Side-chain swaps in a minibinder against MraZ

The target was the transcriptional regulator MraZ from Gammaproteobacteria.

Target sequence: MFQGSNLINLDAKGRIAIPTKVREQLAEKCDGRIVITANTQERCLKIFTFPQWEDIMHQLNKLPAFNRAAQRTKRIMIGYASEMEIDGNGRILLSQTLREYAGLEKKVMLVGQIDSLELWSEDAWNEWLNQPCEDEIPEEMNNLIF

Starting minibinder: SSEYTPEQQALARRMNAVLRKEFNAAEREEVIRGFFAMRGDNKDEELAKRIFIRAFLEVKRRKAAQ

All structures and binding effects described here were computed, and none has been checked by experiment.

1. E22H left predicted affinity about the same. The binder's Glu22, in helix 1, had packed against the target's Pro138. Histidine kept that contact and added a hydrogen bond to the target's Glu140, but this brought no clear benefit, so the starting design remained the parent sequence.

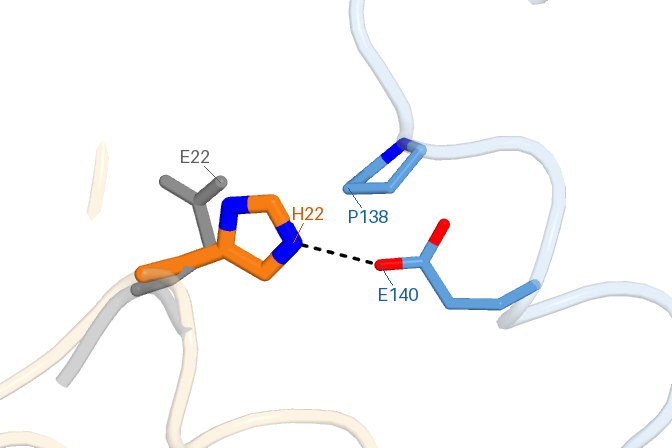
E22H beside the target's Pro138 and Glu140, with the old side chain in gray, the new one in orange and target residues in blue. The close-ups each come from a single predicted structure, whose polar contacts are dashed; the text follows the consensus of the predictions, so the two can differ.

2. With K21E, E45Y and R54E together, predicted affinity fell. In the binder, Lys21 had formed a salt bridge with the target's Glu140, Glu45 had contacted its Ile145 and Phe146, and Arg54 had rested on its Trp128 and Leu129. The mutant could not be placed reliably on the target. Putting an acid opposite Glu140 may have hurt, but no single swap could be blamed.

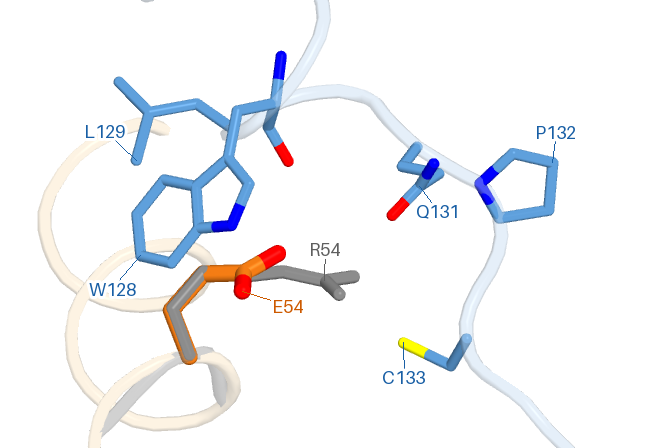
R54E with the target's Trp128, Leu129 and Gln131, the mutant laid onto the earlier design's pose.

3. E58R came out ahead in the prediction. Glu58, in the binder's helix 3, had made no lasting contact. Arginine formed salt bridges with the target's Glu42 and Glu118, hydrogen-bonded to its Gln113 and lay against its Trp128. A long, positive side chain seemed well matched to this acidic patch with an aromatic ring beside it. This mutant became the parent sequence.

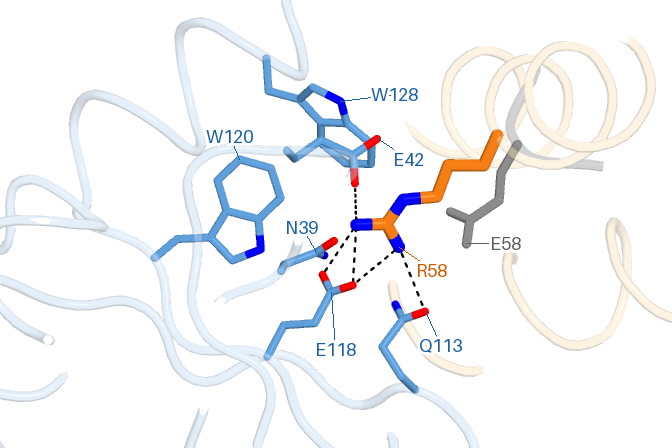
E58R among the target's Glu42, Gln113, Glu118 and Trp128.

4. The E22L mutant was predicted to bind more weakly. Leucine packed on the target's Pro138 just as glutamate had, so the contacts did not explain the drop. Possibly the site was too exposed to favor a purely hydrophobic side chain. Glu22 stayed in the binder.

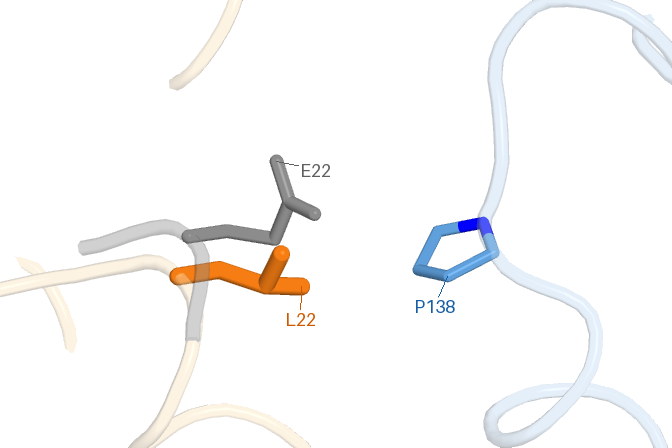
E22L next to the target's Pro138.

5. L47Y made little difference to predicted affinity. Leu47, in the binder's helix 3, had only grazed the target's Leu129, whereas tyrosine packed against it and hydrogen-bonded to the target's Ser5. The extra contacts did not amount to a better design, and the swap was not kept.

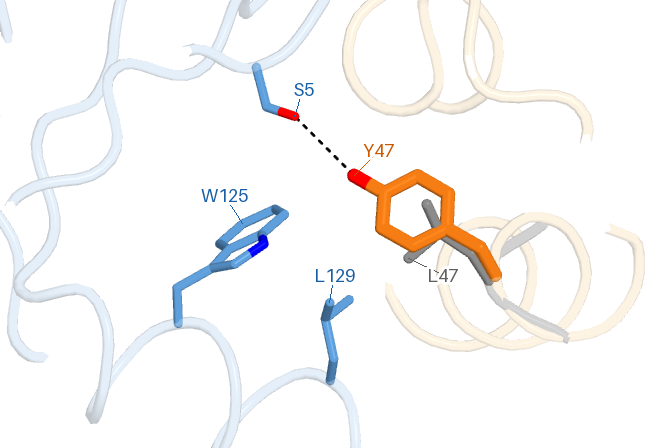
L47Y with the target's Ser5, Trp125 and Leu129.

6. Predicted affinity held roughly steady with E45K. The binder's Glu45, in helix 3, had touched the target's Ile145 and Phe146 and hydrogen-bonded to the latter's backbone. Lysine retained only the packing on Phe146, which suggested that neither that bond nor the negative charge was essential. The parent sequence was unchanged.

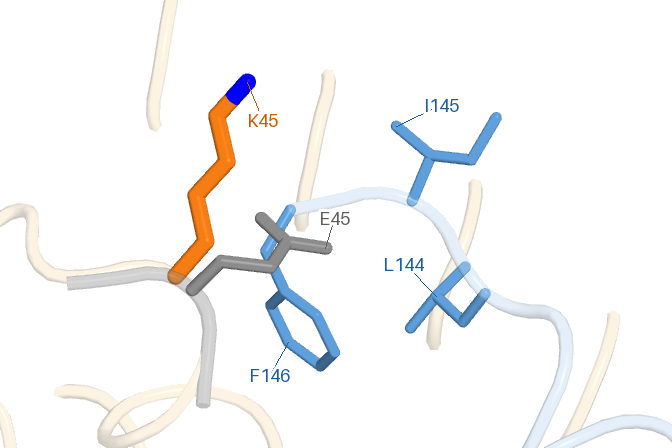
E45K near the target's Ile145 and Phe146.

7. Y4F, E22R and R39M together raised predicted affinity. In the binder's N-terminal loop, Phe4 packed on the target's Met1, where tyrosine had made no consistent contact. Arg22 kept the packing on the target's Pro138 and added a salt bridge to its Glu140. Met39, like the arginine before it, only brushed the target's Gly4. The hydrophobic contact and the charge pair were both plausible contributors, though this mutant could not separate them. All three swaps entered the parent sequence.

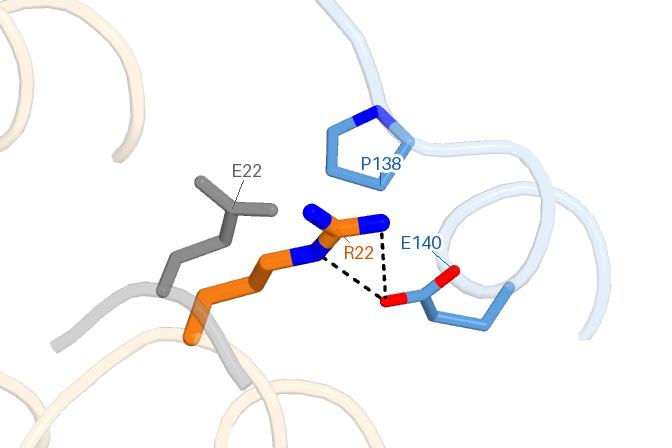
E22R with the target's Pro138 and Glu140.

8. A48W came out behind in the prediction. Both alanine and tryptophan at this helix 3 position packed on the target's Phe146. With the larger ring, however, the binder's Phe35 lost contact with Phe146, and its Met15 with the target's Leu144. Tryptophan probably crowded the seat for the target's C-terminal tail, and alanine was retained.

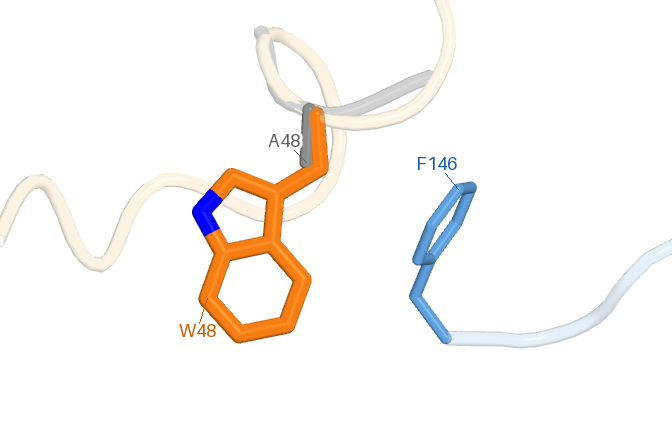
A48W against the target's Phe146.

9. Predicted affinity decreased with R54K. Arg54, in the binder's helix 3, had packed on the target's Trp128 and Leu129 and hydrogen-bonded to its Trp128 and Gln131. Lysine preserved the charge, the packing and the backbone bond to Trp128, but lost the bonds to Gln131. Arginine stayed, its branched tip apparently able to reach partners that a single amino group could not.

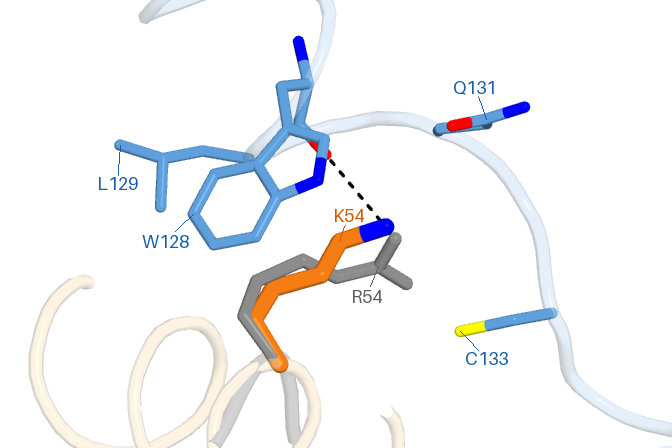
R54K with the target's Trp128, Leu129 and Gln131.

10. G40A lowered predicted affinity sharply. Gly40, in the binder's loop between helices 2 and 3, had lightly touched the target's Gln3 and Gly4. Alanine skimmed its Ser5 instead, and the binder's Arg33 and Ala37 lost their packing on the target's Met1. Such small changes hardly explained so large a loss; the turn may have needed a backbone shape that glycine adopts most easily. The swap was dropped.

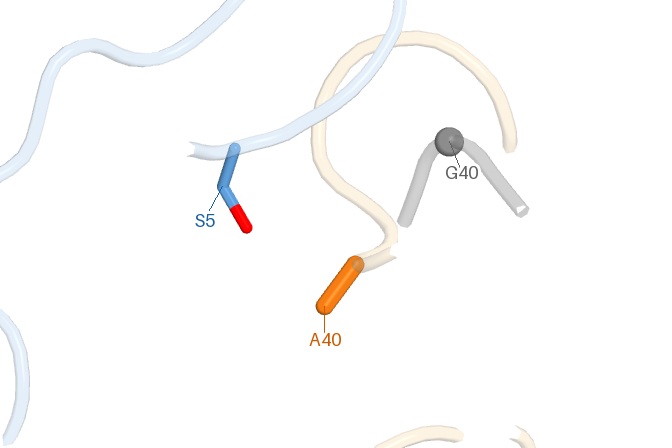
G40A near the target's Ser5, with the old binder laid onto the new pose.

11. The mutant carrying R22Y, M38A and R58E was predicted to bind far more weakly. No dependable bound structure emerged. The swaps removed the salt bridges of the binder's Arg22 and Arg58 and truncated Met38, which had reached from helix 2 to the target's Val111 and Trp128. Any of these losses could have mattered, and none of the swaps was kept.

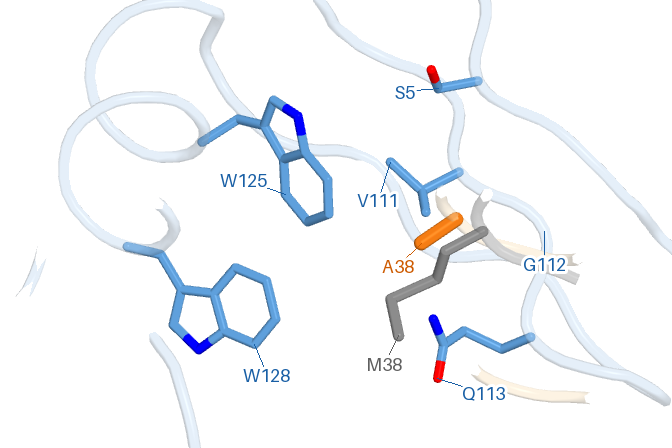
M38A with the target's Ser5, Val111, Trp125 and Trp128.

12. Predicted affinity was lower with the reversion F4Y. The binder's Phe4 had packed on the target's Met1, but tyrosine scarcely reached it, and the binder's Arg33 and Ala37 lost Met1 too. The hydroxyl presumably suited this hydrophobic spot poorly. This isolated a benefit of Phe4, which remained in the parent sequence.

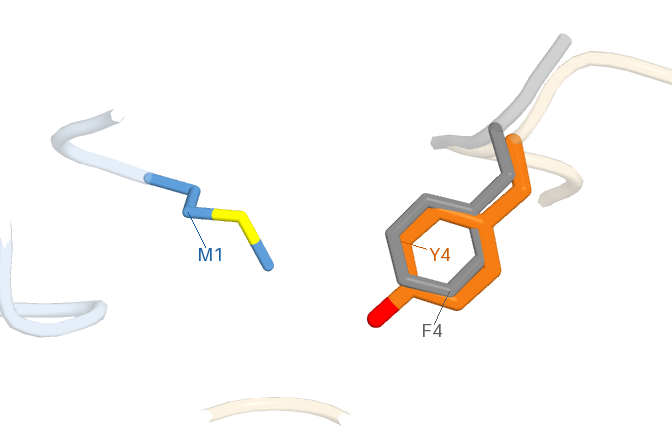
F4Y beside the target's Met1.

13. R22F, A37G and M38E together came out far behind in the prediction. The binder's Phe22 packed on the target's Pro138 and Glu140 but could not form arginine's salt bridge. Gly37 kept the backbone hydrogen bond to the target's Gly4 while losing alanine's packing on its Met1 and Gln113. Glu38 gained hydrogen bonds but lost methionine's contact with the target's Trp128 and brought a negative charge near its Glu118. That repulsion was a plausible cause, though not an isolated one. The parent sequence stood.

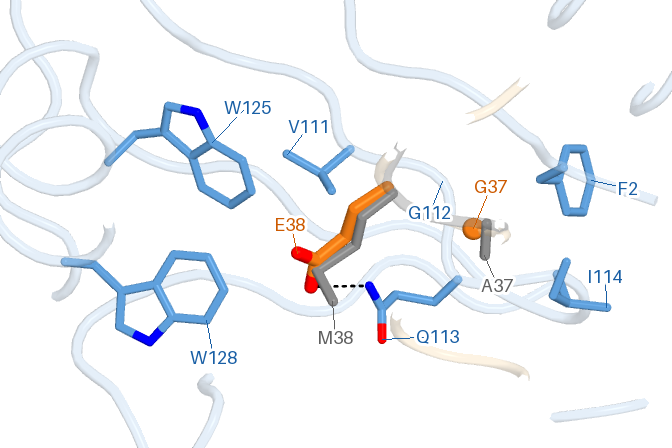
M38E and A37G with the target's Val111, Gln113, Trp125 and Trp128.

14. With R58E alone, predicted affinity fell. The binder's Glu58 still packed on the target's Trp128, but the salt bridges to its Glu42 and Glu118 and the hydrogen bond to its Gln113 were gone, and the new acid sat close to Glu42. This mirrored mutant 3 and supported keeping Arg58 for its charge pairing.

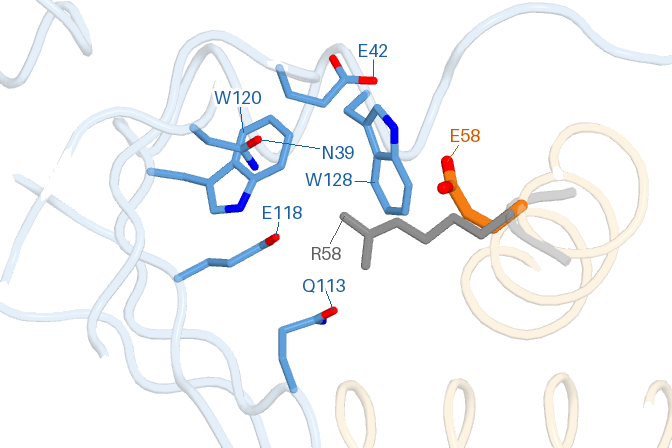
R58E among the target's Glu42, Gln113, Glu118 and Trp128.

15. Q9R, R22Y and M38Q together gave a much lower predicted affinity. The binder's Gln9, in helix 1, had had no regular partner, while Arg22 had paired with the target's Glu140 and Met38 had packed on its Val111 and Trp128. The mutant's placement was too uncertain to read new contacts, and it was discarded. Like mutants 11 and 13, it replaced both Arg22 and Met38, so their effects could not be told apart.

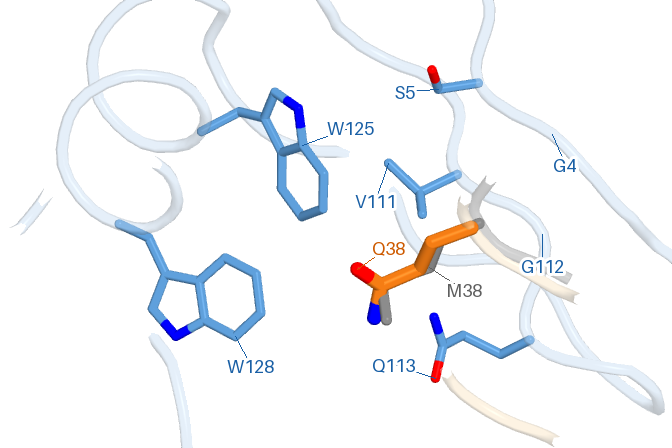
M38Q with the target's Ser5, Val111, Trp125 and Trp128.

16. A37G on its own was predicted to bind more tightly. Glycine in the binder's helix 2 gave up alanine's packing on the target's Met1 and Gln113 but kept the backbone hydrogen bond to its Gly4. Elsewhere, the binder's Phe4 gained packing on the target's Ile114, Gln8 a hydrogen bond to its Gln3, and Arg33 a salt bridge to its Asp115. Glycine usually costs helix stability, but losing the methyl may have let the surfaces settle together better. The result also pointed to the other swaps as the trouble in mutant 13. Gly37 joined the parent sequence.

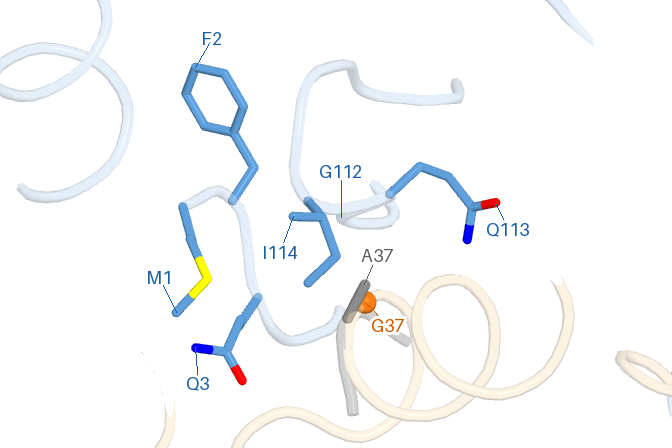
A37G with the target's Met1, Gln3, Gln113 and Ile114.

17. F52Y left predicted affinity essentially unchanged. At this position in the binder's helix 3, both rings packed on the target's Met141, Leu144 and Phe146. The hydroxyl seemed tolerated but found no new partner, so phenylalanine stayed.

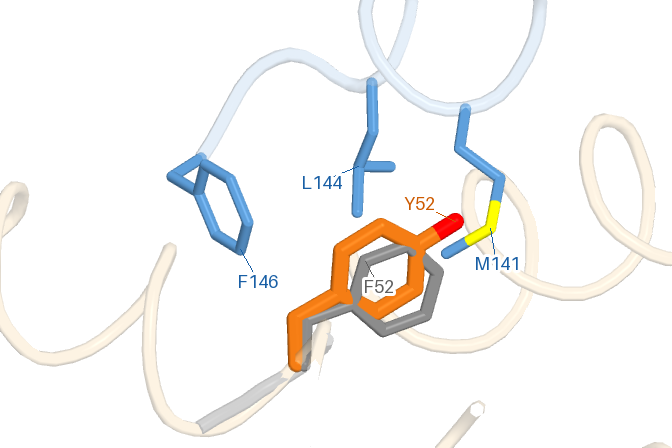
F52Y against the target's Met141, Leu144 and Phe146.

The best design overall was mutant 16, which carried Y4F, E22R, A37G, R39M and E58R. Its predicted affinity was far higher than the starting design's, and its interface was modeled with confidence.

Final minibinder: SSEFTPEQQALARRMNAVLRKRFNAAEREEVIRGFFGMMGDNKDEELAKRIFIRAFLRVKRRKAAQ

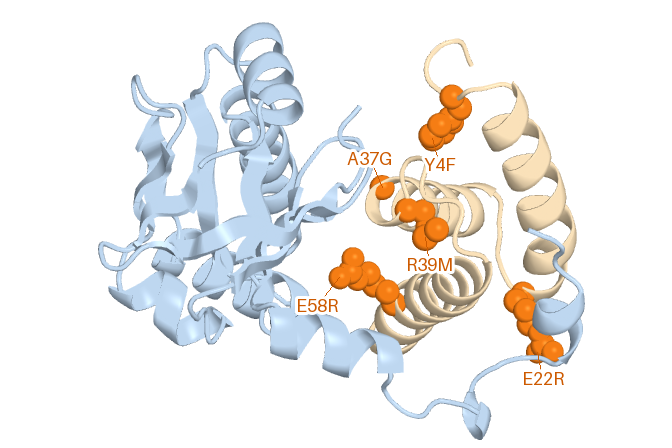
The whole final complex, with the target in pale blue, the binder in pale orange and the side chains that differ from the start as orange spheres.

For MraZ, the predictions favored arginine at binder position 58, facing the target's Glu42 and Glu118, and at 54, bonding to its Trp128 and Gln131. Near the target's N-terminus they favored phenylalanine at binder position 4 and glycine at 37 and 40. The target's hydrophobic tail rested on the binder's Leu11, Met15, Val18, Phe35 and Phe52, with a small residue preferred at 48 and either phenylalanine or tyrosine accepted at 52. The binder's Arg22 and Met38 also looked worth keeping, although both were judged only in combined swaps. The predictions argued against an acid facing the target's acidic patch, leucine at binder position 22, tryptophan at 48, and assuming that look-alikes such as lysine for Arg54 or tyrosine for Phe4 would serve equally well.